Interviewer: The target is serine and arginine rich splicing factor 11, from Euteleosteomorpha: MNCTTNVVQVTNVSPSTTSEQMRMLFGFLGTIEELKLFPPDESPLPVTSRVCFVKFQESESVGVSQHLTNTVFVDRALIVVPFAEEGKSRAPSLMAESGPLPANRGL

The starting binder is a nanobody: QVQLVESGGGSVQAGGSLRLSCAASGSTSSIGVLGWFRQAPGKEREGVAALVRSIGITYYANSVKGRFTVSLDNAKNTVYLQMNSLKPEDTALYYCAASLAKQGMVYRPSFYQYWGQGTQVTVSA

Computed backbone of the complex, before any changes:
Amino acid sequence: MNCTTNVVQVTNVSPSTTSEQMRMLFGFLGTIEELKLFPPDESPLPVTSRVCFVKFQESESVGVSQHLTNTVFVDRALIVVPFAEEGKSRAPSLMAESGPLPANRGL
Amino acid sequence: QVQLVESGGGSVQAGGSLRLSCAASGSTSSIGVLGWFRQAPGKEREGVAALVRSIGITYYANSVKGRFTVSLDNAKNTVYLQMNSLKPEDTALYYCAASLAKQGMVYRPSFYQYWGQGTQVTVSA
Repeated sequence: MNCTTNVVQVTNVSPSTTSEQMRMLFGFLGTIEELKLFPPDESPLPVTSRVCFVKFQESESVGVSQHLTNTVFVDRALIVVPFAEEGKSRAPSLMAESGPLPANRGL
Repeated sequence: QVQLVESGGGSVQAGGSLRLSCAASGSTSSIGVLGWFRQAPGKEREGVAALVRSIGITYYANSVKGRFTVSLDNAKNTVYLQMNSLKPEDTALYYCAASLAKQGMVYRPSFYQYWGQGTQVTVSA
């Protein structure tokens, strides 16, 4: 059953991975409208992993991005899942929230 | 113009290995992405693997991840697809493809401007 979202959540991202590296990787899976990496590139926060949200122009890119699940990028295997949104399928705004990571919305 | 010629196809039993080669000629310095596609009878052509030349990033379909490896020999302008642990469902005509683009959807056939004629891979149970 297709989920009507344009956003993927990417977890198990290496703490040394930058937003530019994520843009390069996911930019070959579709046109990126927004990309947010938590913590951000400049953050001095000592973390063991990062989380990235990628909003694509087309929902087809959500499906093809899941091919990256279990792909080693930098030093560990990525987990890529659709980021489900409530209501109509407008992609959620990923604007600049530097708060706690969003709750995982399972598959 | 770019020309692509595949080789290395054949018949193998399940669990076996094959290495496909795709030799590129012509204006090869302009190639940005090299990809492998496959098409089984009665099915749509599907992306199998891709390699972005400038940065070396590789992409794989879930069905082949961990079993197939794409690589490039720049000196020979040849891209390879190493296929291990082959299964009967891998049976298909395999195509090499090239795109001049620097960005786009590597799994989408319309992303690629140049195509080889294909090489048959048959995996028997």

With residues numbered sequentially along each chain, how does it sit?

Designer: It covers a largely hydrophobic patch. In CDR2, V52, I55 and I57 rest against target F28, M24 and L25 respectively, while Y59 spans target L25, F28, L29 and L68. In CDR3, M105, V106 and Y107 gather around target F28 and L29, and R108 forms salt bridges with target E58 and E60. Framework residues N62 and K65 hydrogen bond around target H67. These structures are models, and every gain, loss or tie in binding is computed rather than measured.

Interviewer: What does the first trial, L34->V in the binder's CDR1, do?

Designer: Predicted affinity rises, so this becomes the parent, the best design so far and the basis for the next comparison. Neither leucine nor valine makes lasting contact with the target, so the contacts don't explain the gain. The smaller side chain may alter the nanobody's own packing.

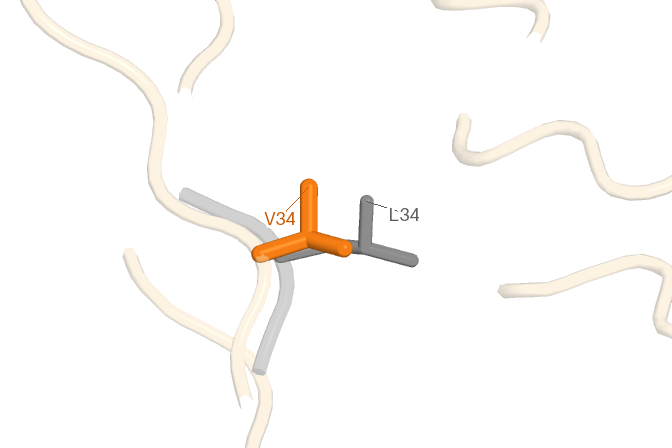
L34->V, with no target residue near enough to draw; close-ups show old side chains in gray, new ones in orange and target residues in blue. Each close-up shows one of several predicted models, with close polar atoms joined by dashes; the text counts only contacts that most of the models share.

Interviewer: What about G32->N in CDR1 with Q103->E in CDR3?

Designer: The pair raises predicted affinity, and both mutations are kept. N32 grazes target F28, where glycine has no steady contact, and E103 brushes target G27 and F28 just as glutamine does. Next door, binder G104 gains backbone hydrogen bonds with target G27 and L29. The loop may be seated better, though neither mutation can be credited alone.

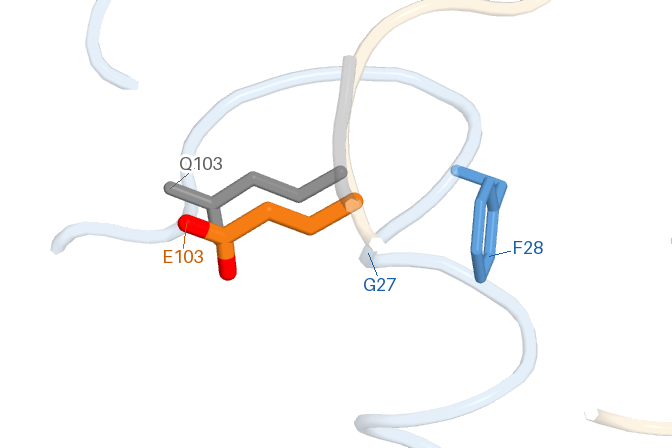
Q103->E beside target G27 and F28.

Interviewer: And if that neighbour changes, with G104->A?

Designer: Predicted affinity holds about level, and the parent keeps glycine. Alanine gives up those backbone bonds and only skims target G27 through G30, while binder F111 loses its packing against target F28. That suggests the bonds are dispensable here, or that something offsets their loss.

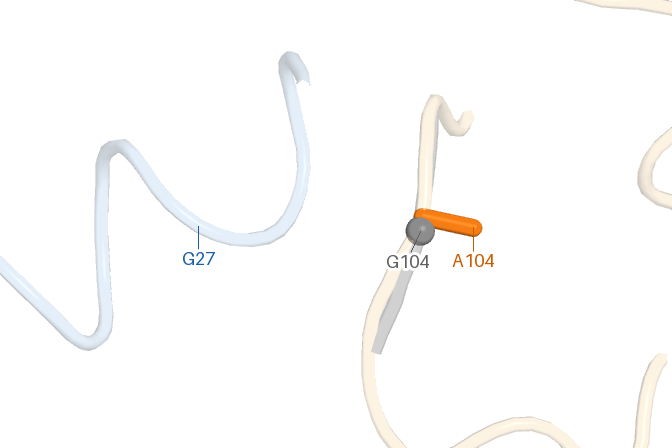
G104->A next to target G27.

Interviewer: How does V106->F, further along CDR3, fare?

Designer: It brings a large fall in predicted affinity. Phenylalanine retains valine's backbone bond and packing with target F28, and also reaches L29. But binder Y59 leaves target L25 and F28 for V64 and H67. The bulky ring probably crowds the tyrosine out of place, and valine stays.

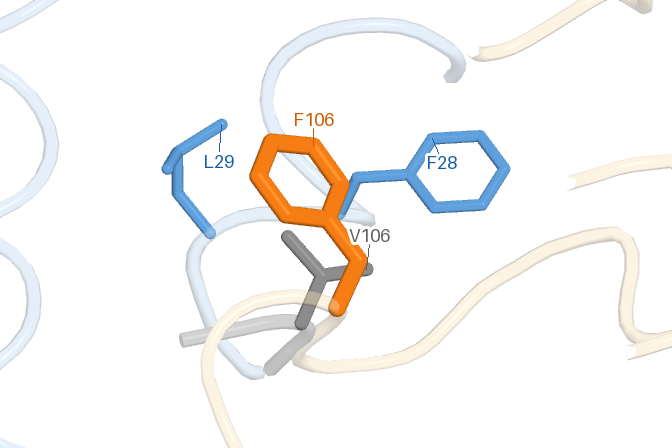
V106->F with target F28 and L29.

Interviewer: What comes of I55->L in CDR2 together with Y107->Q in CDR3?

Designer: Predicted affinity falls sharply, and neither is kept. L55 adds target L25 to isoleucine's contacts with M24 and F28. Q107 still meets target V64, but trades tyrosine's packing against L29 and H67 for a hydrogen bond to the L29 backbone. The pose shifts, and binder N62 loses its bond to target H67. Removing an aromatic ring from a hydrophobic surface is a plausible cost, but the mutations aren't separated.

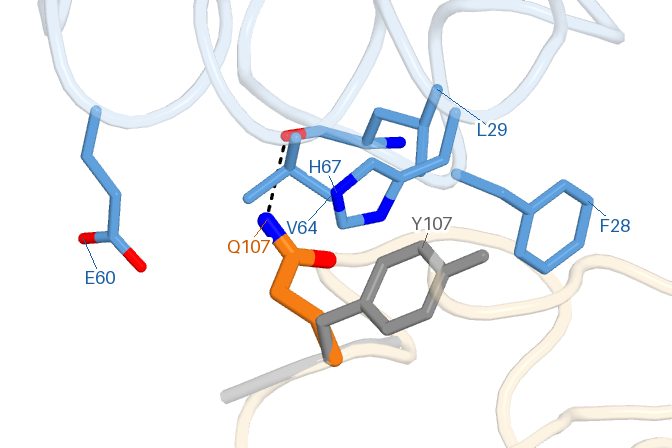
Y107->Q among target F28, L29, E60, V64 and H67.

Interviewer: And I57->V in CDR2 with V106->L in CDR3?

Designer: Predicted affinity rises, and both join the parent. The partners are unchanged: V57 lies against target L25, and L106 keeps the backbone bond and packing with target F28. These aliphatic side chains may simply fit the same surface more snugly, though which one helps is unresolved.

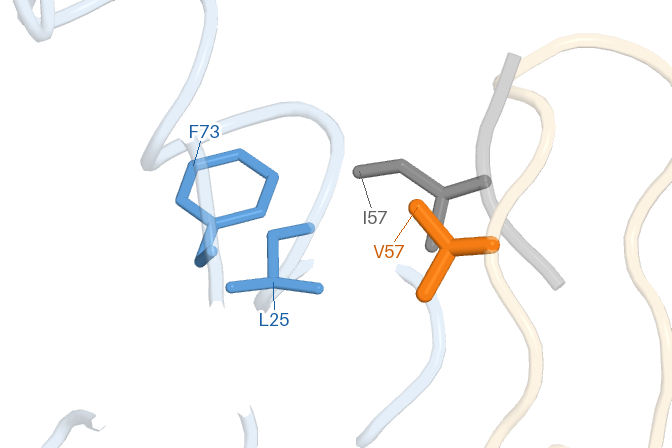
I57->V near target L25 and F73.

Interviewer: What happens with R108->W in CDR3?

Designer: There is a steep fall in predicted affinity, so arginine remains. Its positive charge pairs with target E58 and E60, which neutral tryptophan cannot reproduce. The variant can't be placed reliably on the target, so lost charge pairing is an inference from the parent's contacts.

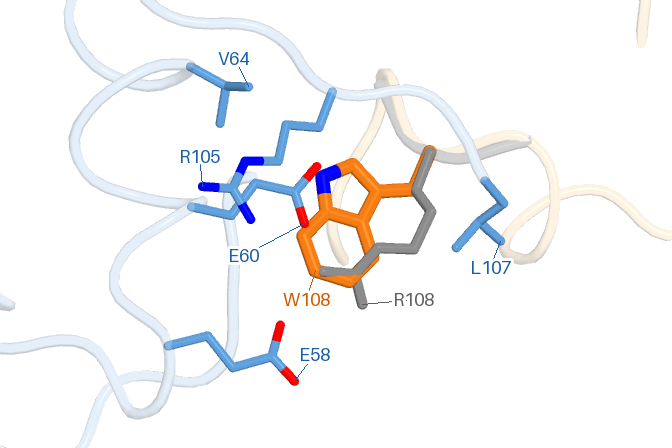
R108->W laid onto the parent's pose, with target E58, E60 and V64.

Interviewer: How about Y59->S in CDR2 plus F111->H in CDR3?

Designer: Predicted affinity falls a long way, and the parent stands. Tyrosine hydrogen bonds to the backbone of target L25 and covers L25, F28, L29 and L68, whereas serine only grazes H67 and L68. H111 loses phenylalanine's contact with target F28. Both mutations strip hydrophobic cover from the patch, so either could be responsible.

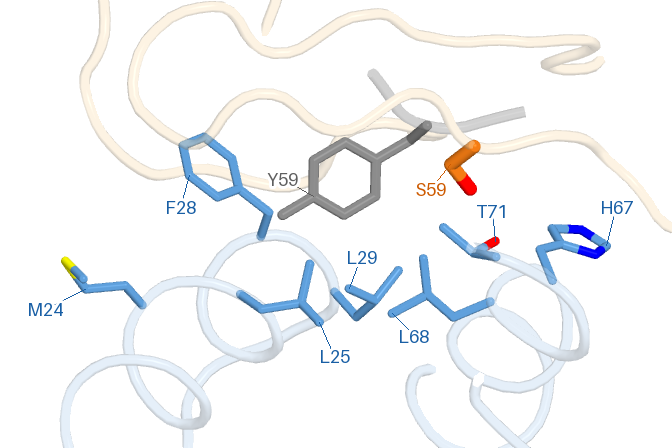
Y59->S facing target L25, F28, L29, H67 and L68.

Interviewer: What do S54->K in CDR2 and S110->F in CDR3 do?

Designer: Together they lower predicted affinity greatly and are dropped. K54 lies against target M24, where serine only brushes F28, and binder position 110 has no steady contact either way. Meanwhile binder M105 leaves target L29, E60 and V64 for G30. The cost may therefore be indirect, through a rearranged CDR3.

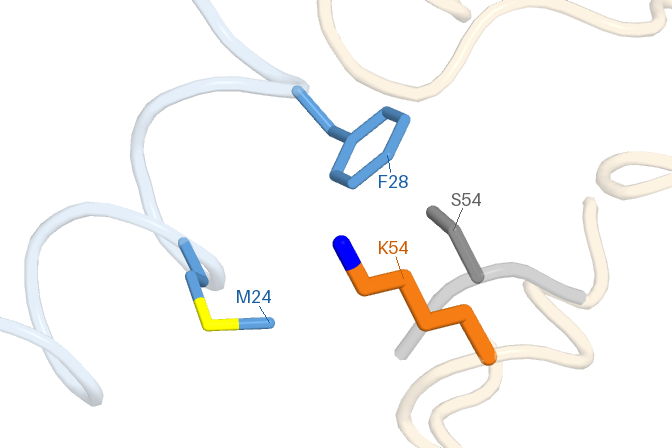
S54->K beside target M24 and F28.

Interviewer: And L106->K with S110->H, both in CDR3?

Designer: Predicted affinity falls heavily, so neither carries forward. In the parent, L106 sits against target F28 and S110 has no lasting partner. The variant has no trustworthy pose from which to read contacts. A charge in a hydrophobic site is a likely penalty, but the histidine may contribute.

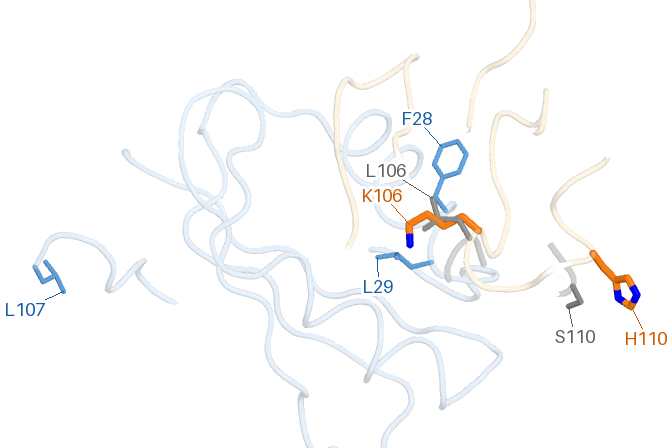
L106->K and S110->H with target F28, L29 and L107.

Interviewer: What does L106->F do by itself?

Designer: Predicted affinity ends up far below the parent's, and leucine stays. As before, phenylalanine holds target F28 and adds L29, while binder Y59 loses its packing against target L25. Binder V33 also loses target F28, and binder G104 its bond to target L29. With the same result in two backgrounds, the ring seems too bulky for this spot.

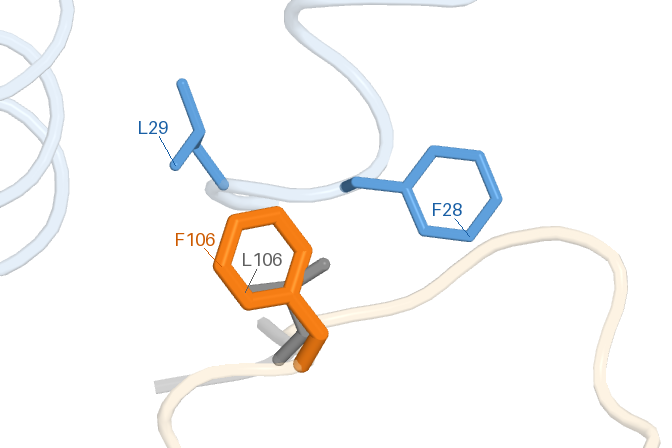
L106->F against target F28 and L29.

Interviewer: What follows from Y59->W in CDR2 and G104->S in CDR3?

Designer: A large fall in predicted affinity, leaving the parent unchanged. Tryptophan keeps target L29 and L68, but gives up L25 and F28 for H67 and a bond to the V64 backbone. S104 keeps the backbone bond with target G27 but not L29, and binder M105 loses target L29, E60 and V64. A larger aromatic may be unable to sit as tyrosine does, though the serine confounds that reading.

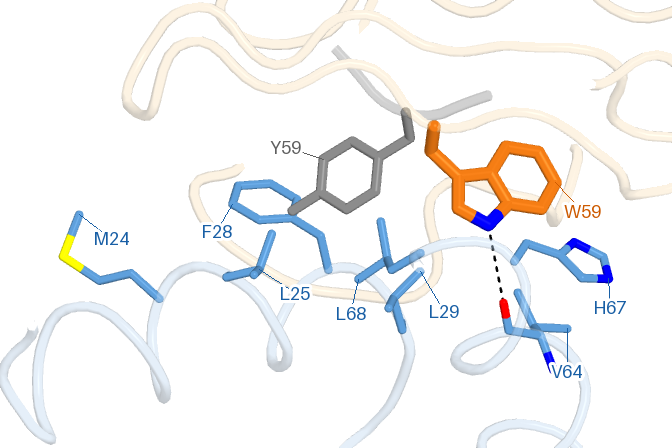
Y59->W among target L25, F28, L29, V64, H67 and L68.

Interviewer: How do E103->N and Y107->R, within CDR3, compare with the parent?

Designer: Predicted affinity falls, and both are set aside. N103 skims target G27 and F28 as glutamate does. R107 keeps target V64 and hydrogen bonds to H67, but lacks tyrosine's packing against L29 and H67. The polar bond may be poor compensation for the ring, although the lost charge at binder position 103 could matter too.

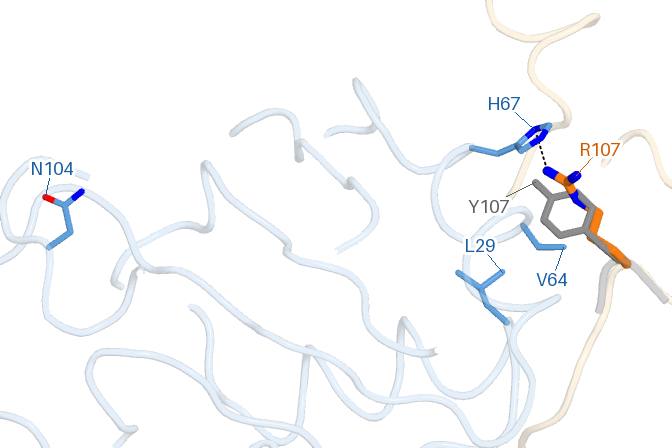
Y107->R near target L29, V64 and H67.

Interviewer: What about V57->G in CDR2?

Designer: That lowers predicted affinity, so valine is retained. Valine rests against target L25, while glycine has no side chain to reach it. Since isoleucine makes that contact too, the position appears to benefit from an aliphatic group. Glycine may also loosen the loop.

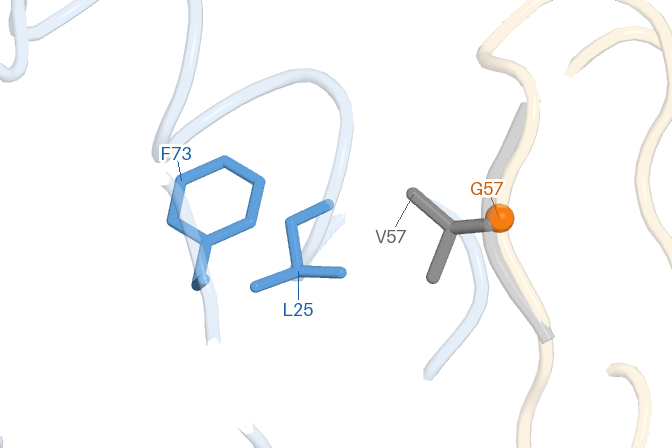
V57->G beside target L25 and F73.

Interviewer: What is the effect of G104->K with L106->I, both in CDR3?

Designer: They send predicted affinity sharply down, and the parent stays as it is. K104 loses glycine's backbone bonds with target G27 and L29, and only brushes the stretch from G27 to T31. I106 keeps the bond and packing with target F28 and adds L29. Binder M105 loses target L29 and V64, and binder F111 loses target F28. The long lysine may unseat the loop, but isoleucine's different branching could also play a part.

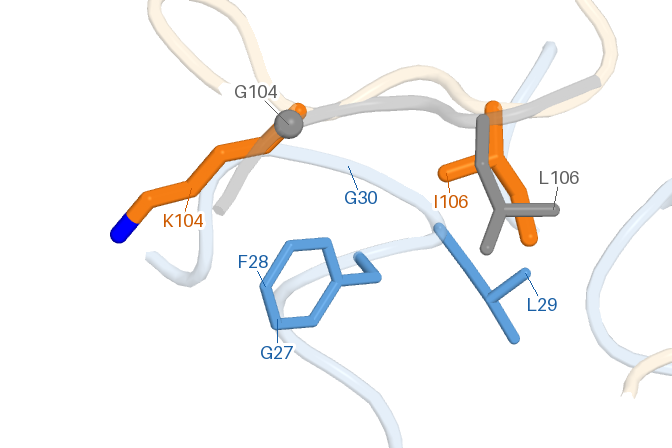
G104->K and L106->I with target G27, F28, L29 and G30.

Interviewer: And G104->A combined with Y107->H in CDR3?

Designer: Predicted affinity falls steeply, and the pair is discarded. A104 keeps the backbone bond with target G27 but not L29. H107 still touches target V64 and hydrogen bonds to E60, but loses L29 and H67, and binder N62 loses its bond to target H67. Alanine alone is about neutral in an earlier parent, which points toward the histidine without proving it.

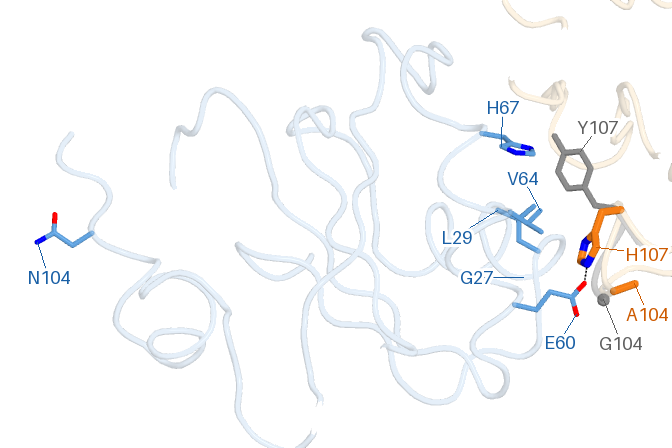
G104->A and Y107->H with target G27, L29, E60, V64 and H67.

Interviewer: Which design comes out best overall?

Designer: The one carrying G32->N, L34->V, I57->V, Q103->E and V106->L. Its predicted affinity is far above the starting design's, and its interface is modelled with confidence. Its sequence is: QVQLVESGGGSVQAGGSLRLSCAASGSTSSINVVGWFRQAPGKEREGVAALVRSIGVTYYANSVKGRFTVSLDNAKNTVYLQMNSLKPEDTALYYCAASLAKEGMLYRPSFYQYWGQGTQVTVSA

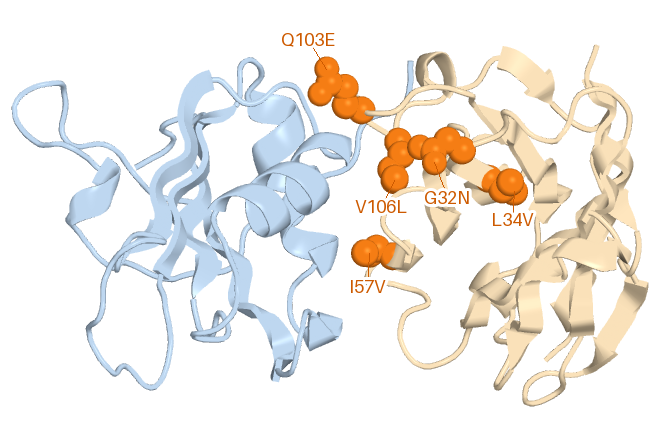
The whole final complex, with the target in pale blue, the binder in pale orange and the side chains that differ from the start as orange spheres.

Interviewer: So what does this target want from a binder?

Designer: The predictions favor closely fitted hydrophobic cover over target M24, L25, F28 and L29, with polar contacts around it. On the binder, that means an aliphatic residue at 57 for target L25, leucine at 106 for target F28, and arginine at 108 for target E58 and E60. They also favor tyrosines at binder positions 59 and 107 and phenylalanine at 111, though that evidence comes from paired mutations. Glycine at binder position 104 bonds to the target backbone, with alanine tolerated on its own. Binder V33, V52, I55 and M105 complete the cover, and N62 and K65 hold the edge near target H67, but none is tested alone.

The clearest things to avoid in the binder are phenylalanine at 106, tryptophan in place of R108 and glycine at 57. More tentatively, the predictions disfavor lysine at 104 or 106, and trading the aromatic packing of either tyrosine for a polar contact.